Refining a nanobody against a PAS domain-containing protein

Target, a PAS domain-containing protein from Euzebyales: MRSPRRGVGPRPLSLHERKMMSGASRPDGGGTAVVIVDRRWKVTHVSPRFTELLGWPPELVSGRSLADLAHPDDQGGFQAALHELDLLGFASLDCRVCHHTGGWWRLAGTMTGHQQLMTLLCEVQPQD

Starting nanobody (VHH): QVQLVESGGGLVQAGGSLRLACIASGRTLRISAMAWFRQAPGKEREFVAAINRITGSTYYGESVKGRFTISRDNAKNTVYLQMNRLKPEDTAVYFCAAGDSFSGDVTSPSEYDFWGQGTQVTVSS

Predicted starting complex, target first:
């Protein structure tokens, strides 16, 4: 039995098929996202998966503090992550963030810093 | 830019209630924080309450905690301050303020870029 090879076939994939293979619509409800913020937590960049999972168009989240989207009980983790990053060169962040249309989603991952920017590589998934 | 217009002030007897409203207009999409401050004659401006427009989280000054409630109606770009069990020391001009972040020191006037003209609240004994 022949195994199909990705991207090798008699015709090119449709736009819809390429979008599905990129992971734009995942059935498990969660995924991996990248967020880039400055030292005041202001978002400078979000990966497309962040927008797909949390519903925030980039233009509505850019320049906002990531902490402004976070559950009030999770605010202490933001200060702790900055201190940890300064001490160790990396940090963890595990918080609930508000979906654009409402509800809480878990955002958990590892932060690293370079100069004035911090990169968060995180798993994002629905809460409950 | 952003314009803020307060309403609902007036004269009320001690123990009474008032509800202030602040309507925001203009380029409001990036406003995350809205707050109320008050200033009595001869006193420094005092923080009253703040709300995160995104999450609904609130923060209150100690002198008003338990008596005042800040709330929002994002569809109307409006923030309310429900003031109950009013005391003569609540007499002040109440100002609405708006800023682009709720994560800073929400009690500091310097965190807010836009301000209303204020509305007078007078509580008689």
């Amino acid at each position: 039995m022949r195994s199909p090879r990705r991207g090798v076939g008699p015709r090119p994939l449709s736009l819809h098929e390429r979008k599905m293979m990129s992971g734009a619509s995942r059935p498990d409800g969660g995924g991996t996202a990248v967020v880039i913020v400055d030292r005041r937590w202001k978002v400078t960049h979000v990966s497309p998966r962040f927008t797909e999972l949390l519903g925030w168009p980039p233009e509505l989240v850019s320049g906002r503090s990531l902490a402004d989207l976070a559950h009030p009980d999770d605010q202490g983790g933001f200060q702790a992550a900055l201190h940890e990053l300064d001490l160790l060169g990396f940090a963890s962040l595990d918080c609930r963030v508000c979906h654009h249309t409402g509800g809480w989603w878990r955002l958990a991952g590892t932060m690293t810093g370079h100069q004035q920017l911090m990169t968060l590589l995180c798993e994002v998934q629905p809460q409950d | 830019q952003v314009q803020l217009v307060e309403s609902g002030g007036g004269l009320v007897q001690a123990g009474g209630s008032l509800r202030l409203a602040c309507i925001a207009s203009g380029r409001t999409l990036r406003i995350s924080a809205m707050a109320w401050f008050r200033q009595a004659p001869g006193k420094e401006r005092e923080f009253v309450a703040a709300i995160n427009r995104i999450t609904g989280s609130t923060y209150y000054g100690e002198s008003v905690k338990g008596r005042f409630t800040i709330s929002r109606d994002n569809a109307k770009n409006t923030v309310y301050l429900q003031m109950n069990r009013l005391k003569p020391e609540d007499t002040a001009v109440y100002f609405c303020a708006a800023g682009d972040s709720f994560s800073g020191d929400v009690t500091s006037p310097s965190e807010y870029d836009f301000w209303g003209q204020g509305t007078q609240v007078t509580v008689s004994s």

The site spans helical residues of the target such as Ala67, Asp68, Leu69 and Pro72, strand residues such as Trp41, Lys42 and Trp104, and loop residues such as Arg40 and Arg64. At the start, the nanobody's CDR1 hydrogen-bonds to Arg64, CDR2 lies against Leu69 and its neighbors, and CDR3 reaches Lys42 and Asp68. Numbering is sequential along each chain, with no antibody scheme. All structures and all gains or losses in binding are computed rather than measured.

What happens when D100S replaces an aspartate in the nanobody's CDR3? Predicted affinity is lower than for the starting design. Asp100 forms a salt bridge with the target's Lys42, and a short, neutral serine cannot supply that charge pairing. The variant has no reliable modelled pose, so the lost bridge is only a likely explanation. Asp100 stays.

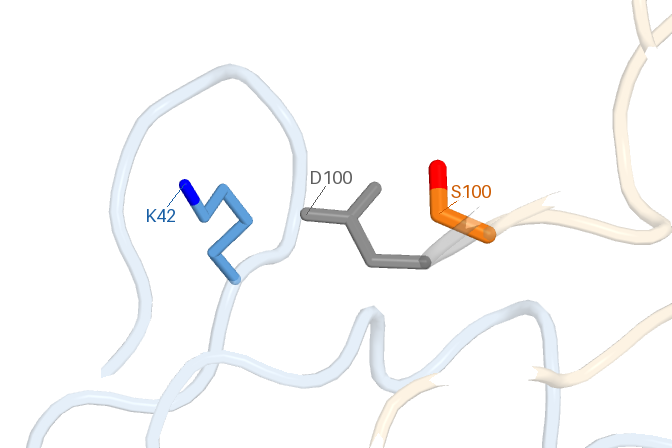
D100S is shown beside Lys42, with the old side chain in gray, the new one in orange and the target in blue. Dashes in these pictures mark polar contacts in a single prediction; the description keeps to bonds found in a majority of the models.

How does T55Y, in CDR2, compare with the starting design? It is far inferior by the score. The nanobody's Thr55 rests against Leu69 and Trp104 of the target. Tyrosine may be too bulky for that space, although the variant cannot be placed with enough confidence to show a clash. The mutation is dropped.

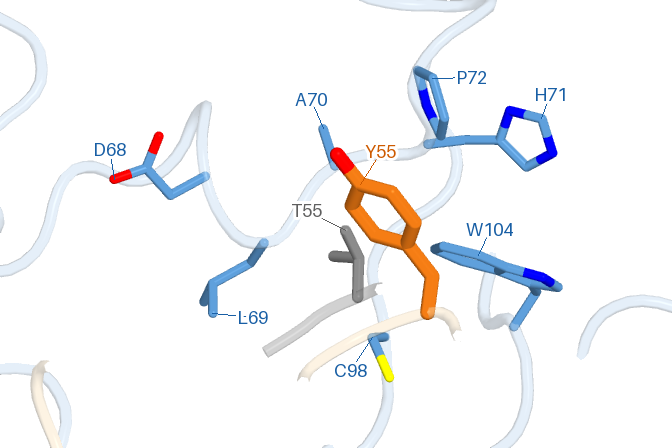
T55Y is shown with target residues including Leu69, Pro72 and Trp104.

What does S103Y do in CDR3? Predicted affinity is much higher. The nanobody's Ser103 hydrogen-bonds only to the target's Asp68. Tyr103 keeps a backbone bond to Asp68, adds one to Arg40, packs against Arg40, Trp41 and Ala67, and hydrogen-bonds to Trp41 and Gln79. Elsewhere, the nanobody's Glu111 gains a salt bridge with Arg40. A broad ring with a polar tip seems to fill a surface that serine cannot reach. This becomes the best design so far.

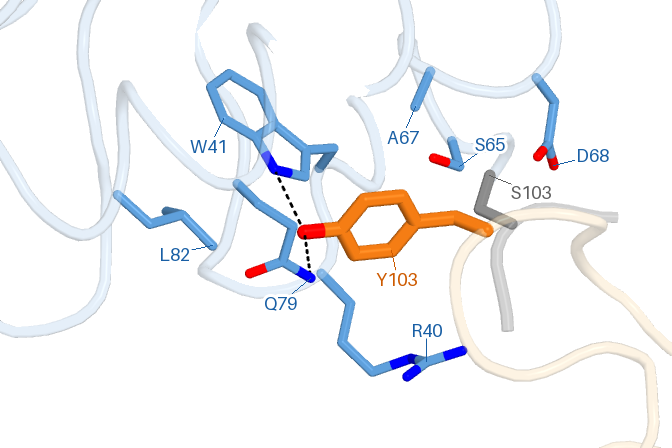
S103Y is shown with target residues including Arg40, Trp41, Ala67, Asp68 and Gln79.

With Tyr103 in place, what is the effect of I54H in CDR2? The variant is far inferior by the score. The nanobody's Ile54 nestles against the target's Trp56, Arg64, Asp68 and Leu69. Histidine is flat and more polar, and probably matches this partly nonpolar patch poorly, but no dependable pose emerges. Ile54 is retained.

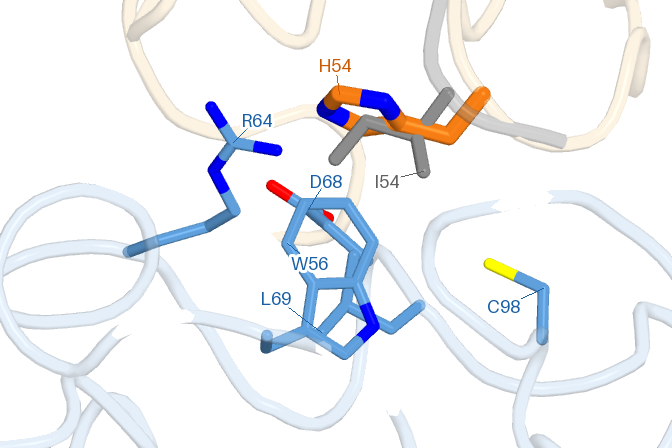
I54H is shown with target residues including Trp56, Arg64, Asp68 and Leu69.

What follows when S57G removes a side chain from CDR2? Predicted affinity is higher than for the best design so far. The nanobody's Ser57 packs against the target's Pro72, whereas Gly57 only grazes it. The contacts do not explain the gain, though glycine's backbone freedom might let the loop settle more comfortably. S57G is carried forward alongside S103Y.

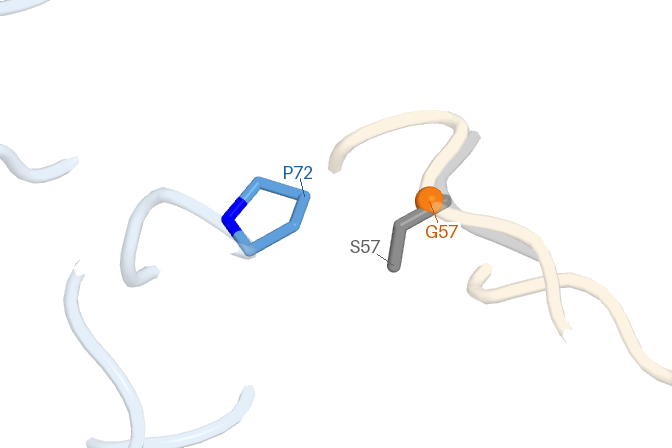
S57G is shown next to the target's Pro72.

How does the design respond to I54E? Predicted affinity is much lower. Glutamate could in principle pair with the target's Arg64, but it would also bring a negative charge near Asp68 and give up isoleucine's nonpolar contact with Trp56 and Leu69. Those costs plausibly dominate, though the variant's pose is uncertain. The mutation is not kept.

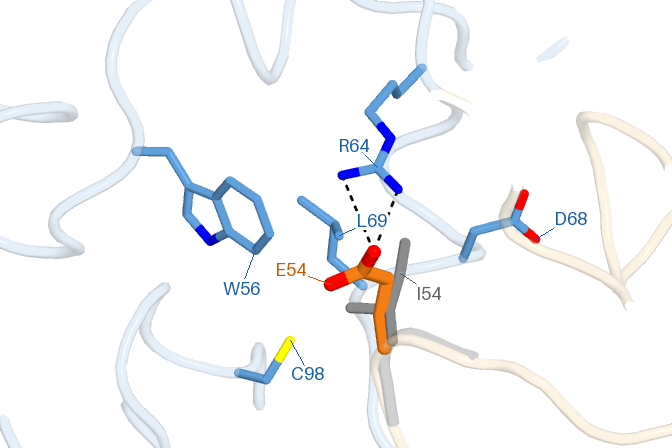
I54E is shown with target residues including Trp56, Arg64, Asp68 and Leu69.

And what of I54N at the same position? By the score it is far inferior to the best design so far, and again there is no trustworthy pose. Asparagine is uncharged and close to isoleucine in size, so neither charge nor bulk alone accounts for the results here. All three replacements are more polar than Ile54, which suggests that the patch around the target's Leu69 favors a hydrophobic side chain. Isoleucine stays.

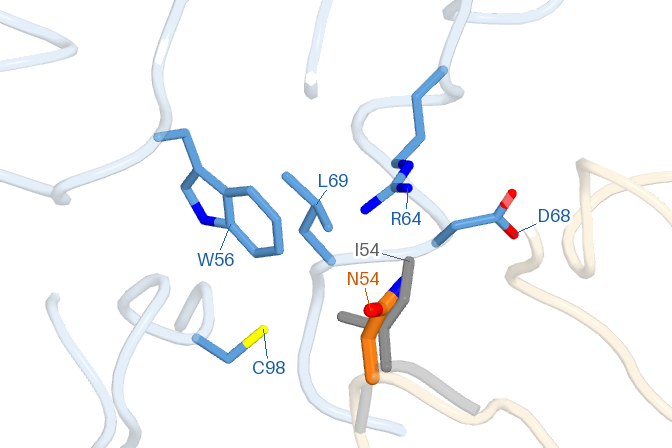
I54N is shown with target residues including Trp56, Arg64, Asp68 and Leu69.

What comes of Y103M in CDR3? Predicted affinity is much lower. In the best design so far, Tyr103 lies against the target's Arg40, Trp41 and Ala67 and hydrogen-bonds to Gln79. Methionine is long and hydrophobic but has neither a rigid ring nor a hydroxyl, either of which may matter. The model cannot settle on a pose, and tyrosine is kept.

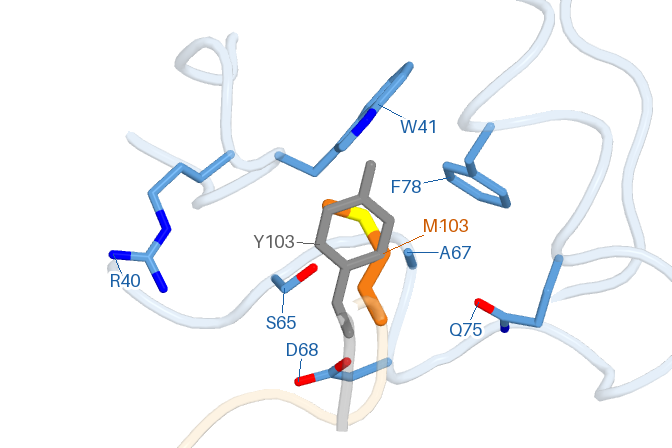
Y103M is shown with target residues including Arg40, Trp41, Ala67 and Asp68.

What if Y103A cuts that side chain to a methyl group? The result is far inferior by the score. Ala103 retains only the backbone hydrogen bond to the target's Asp68. The packing against Arg40, Trp41 and Ala67 disappears, as do the bonds to Arg40 and Gln79, suggesting that much of this position's value depends on its side chain. The mutation is discarded.

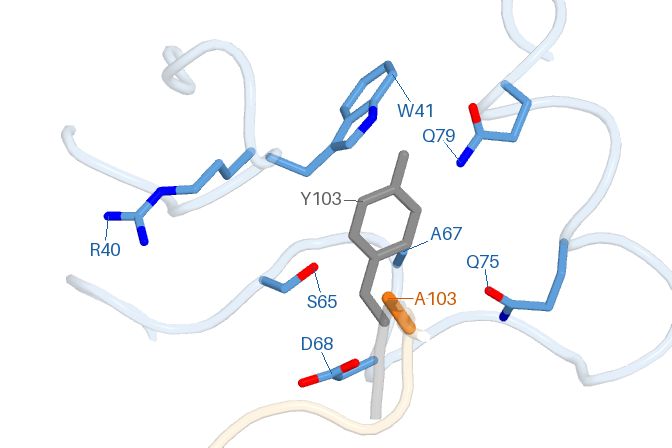
Y103A is shown with target residues including Arg40, Trp41, Ala67, Asp68 and Gln79.

How does D100N fare in CDR3? Predicted affinity is lower. Asparagine has nearly the shape of aspartate without its charge. The salt bridge to the target's Lys42 is gone, and Asn100 merely brushes Asp68. Together with D100S, this points to the negative charge as the useful feature, and Asp100 remains.

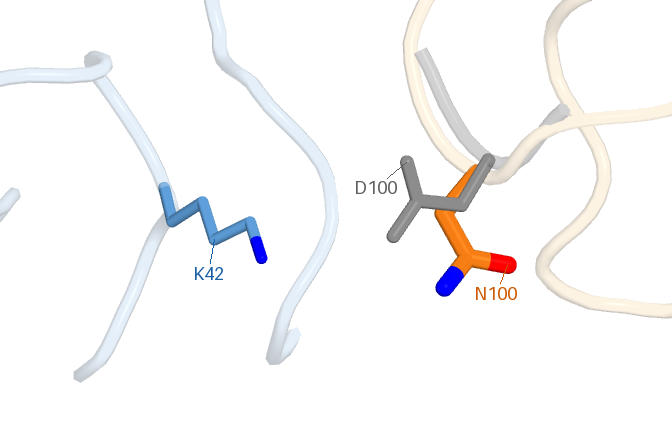
D100N is shown beside the target's Lys42.

What does the opposite swap, N52D, do in CDR2? It proves far inferior by the score. The nanobody's Asn52 hydrogen-bonds to the backbone of the target's Asp68. Aspartate lacks the amide that can donate such a bond and would place a negative charge beside an acidic residue. This is an inference, since the variant has no convincing pose of its own. Asn52 is kept.

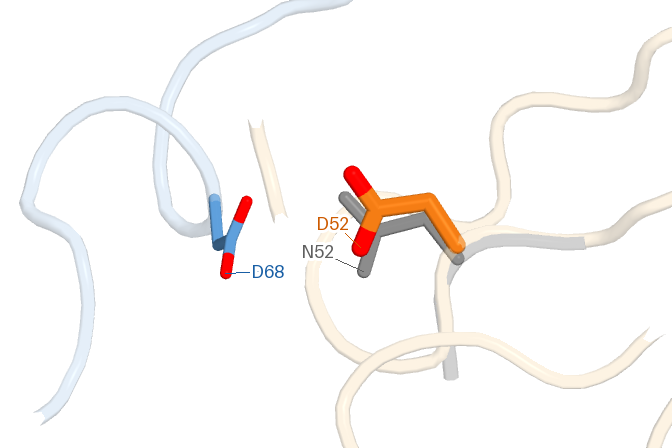
N52D is shown near the target's Asp68, with the variant laid onto the earlier design's pose.

What is the effect of adding a methyl group in CDR1 through S32T? Predicted affinity is higher. In the best design so far, Ser32 hydrogen-bonds to the target's Arg64 and packs against Asp68. Thr32 does the same, while the nanobody's Ile54 loses its contact with Asp68. The contacts offer no clear reason for the gain, but the methyl may give a snugger fit or steady the hydroxyl. S32T joins S57G and S103Y.

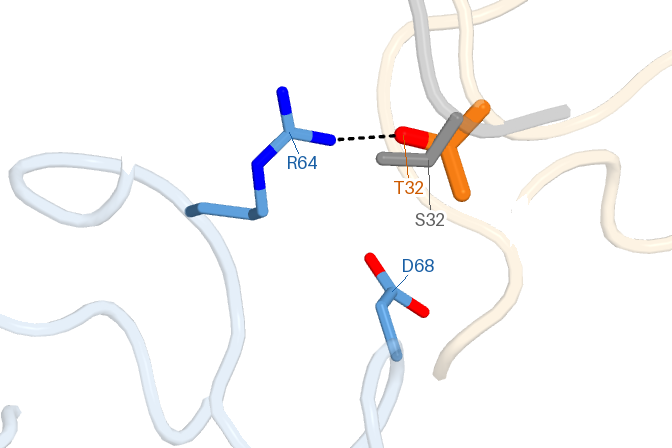
S32T is shown with the target's Arg64 and Asp68.

What happens when Y103S restores the original residue in this newer design? Predicted affinity is much lower. Ser103 hydrogen-bonds to the target's Ser65 and Asp68 but loses tyrosine's contacts with Arg40, Trp41, Ala67 and Gln79. A hydroxyl close to the backbone appears to be no substitute for one carried on a ring, even with Thr32 and Gly57 present. Tyr103 stays.

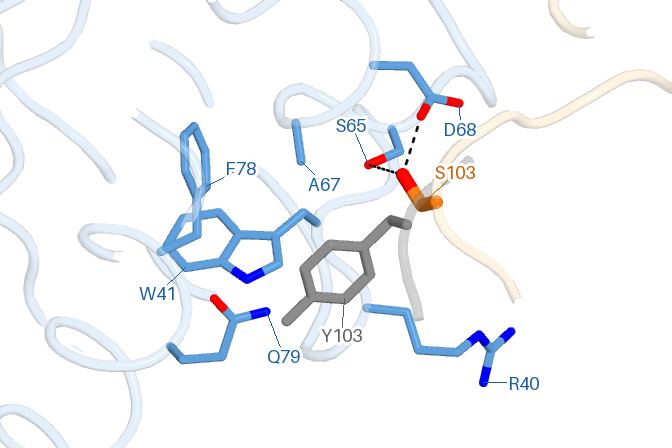
Y103S is shown with target residues including Arg40, Trp41, Ser65, Asp68 and Gln79.

How does Y103L compare? The leucine variant is far inferior by the score. Leu103 packs only against the target's Ala67, with none of tyrosine's hydrogen bonds or its packing on Arg40 and Trp41. As with methionine, hydrophobic bulk alone seems insufficient, although these steps do not separate the contribution of the ring from that of its hydroxyl. The mutation is dropped.

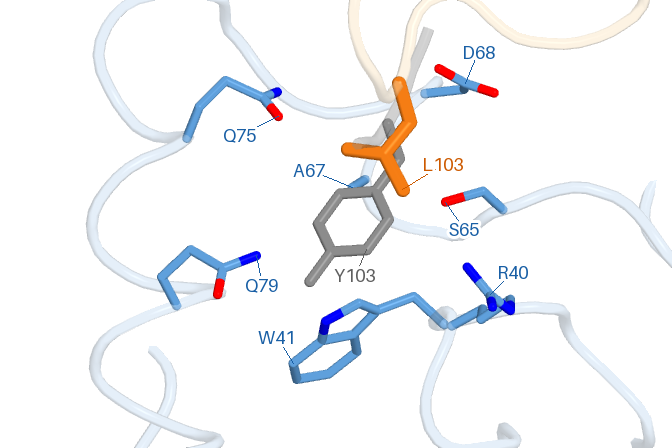
Y103L is shown with target residues including Arg40, Trp41, Ala67 and Gln79.

What does T32Y do in CDR1? Predicted affinity is much lower. Tyr32 gives up threonine's hydrogen bond to the target's Arg64, bonds to the backbone of Leu60 instead, and packs against Arg64 and Asp68. The nanobody's Arg30 and Asp100 gain contacts with Arg64, but its Leu29 loses a backbone bond there, and Ile54 comes away from Arg64 and Leu69. The large ring seems to disturb neighboring contacts that are worth more than the new ones. Thr32 is retained.

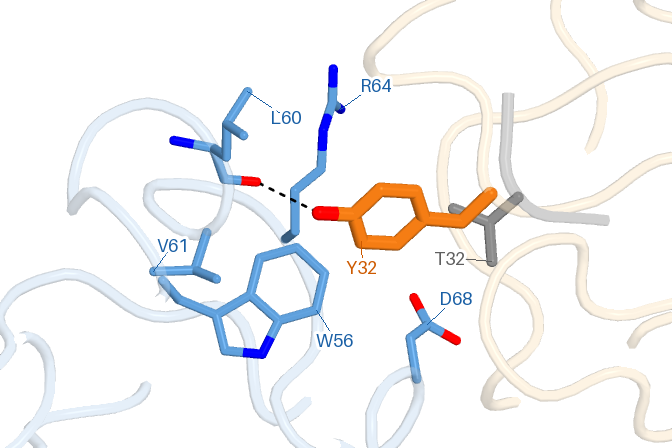
T32Y is shown with target residues including Leu60, Arg64 and Asp68.

The best design overall is S32T/S57G/S103Y. Its modelled interface is confident, and its predicted affinity is much higher than that of the starting nanobody.

Final sequence: QVQLVESGGGLVQAGGSLRLACIASGRTLRITAMAWFRQAPGKEREFVAAINRITGGTYYGESVKGRFTISRDNAKNTVYLQMNRLKPEDTAVYFCAAGDSFYGDVTSPSEYDFWGQGTQVTVSS

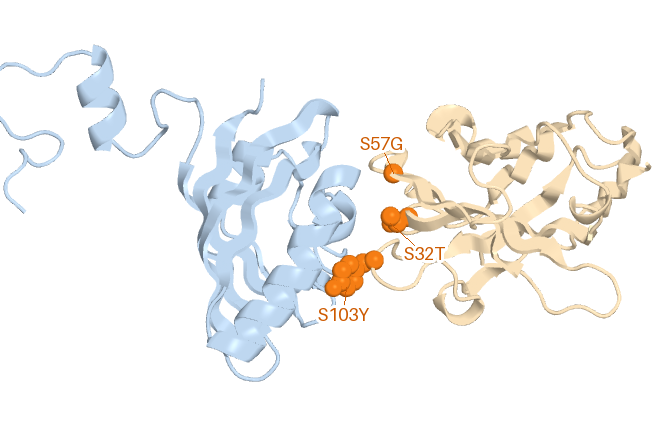
The whole final complex is shown with the target in pale blue, the nanobody in pale orange and the side chains that differ from the start as orange spheres.

For this target, the predictions favor a binder that surrounds Asp68 with hydrogen bonds, here from Asn52, Ser101 and the backbone of Phe102 and Tyr103. They favor tyrosine at binder position 103, lying against the target's Arg40, Trp41 and Ala67 and reaching Gln79. Acidic side chains suit the target's Lys42 and Arg40, which pair with the binder's Asp100 and Glu111. The target's Leu69 appears best served by hydrophobic Ile54 and compact Thr55, and its Arg64 by a small hydroxyl-bearing residue at binder position 32, preferably threonine. Glycine is favored over serine at binder position 57. The predictions argue against tyrosine at 32 or 55, polar residues at 54, aspartate at 52, loss of the charge at 100, and small or nonaromatic replacements at 103.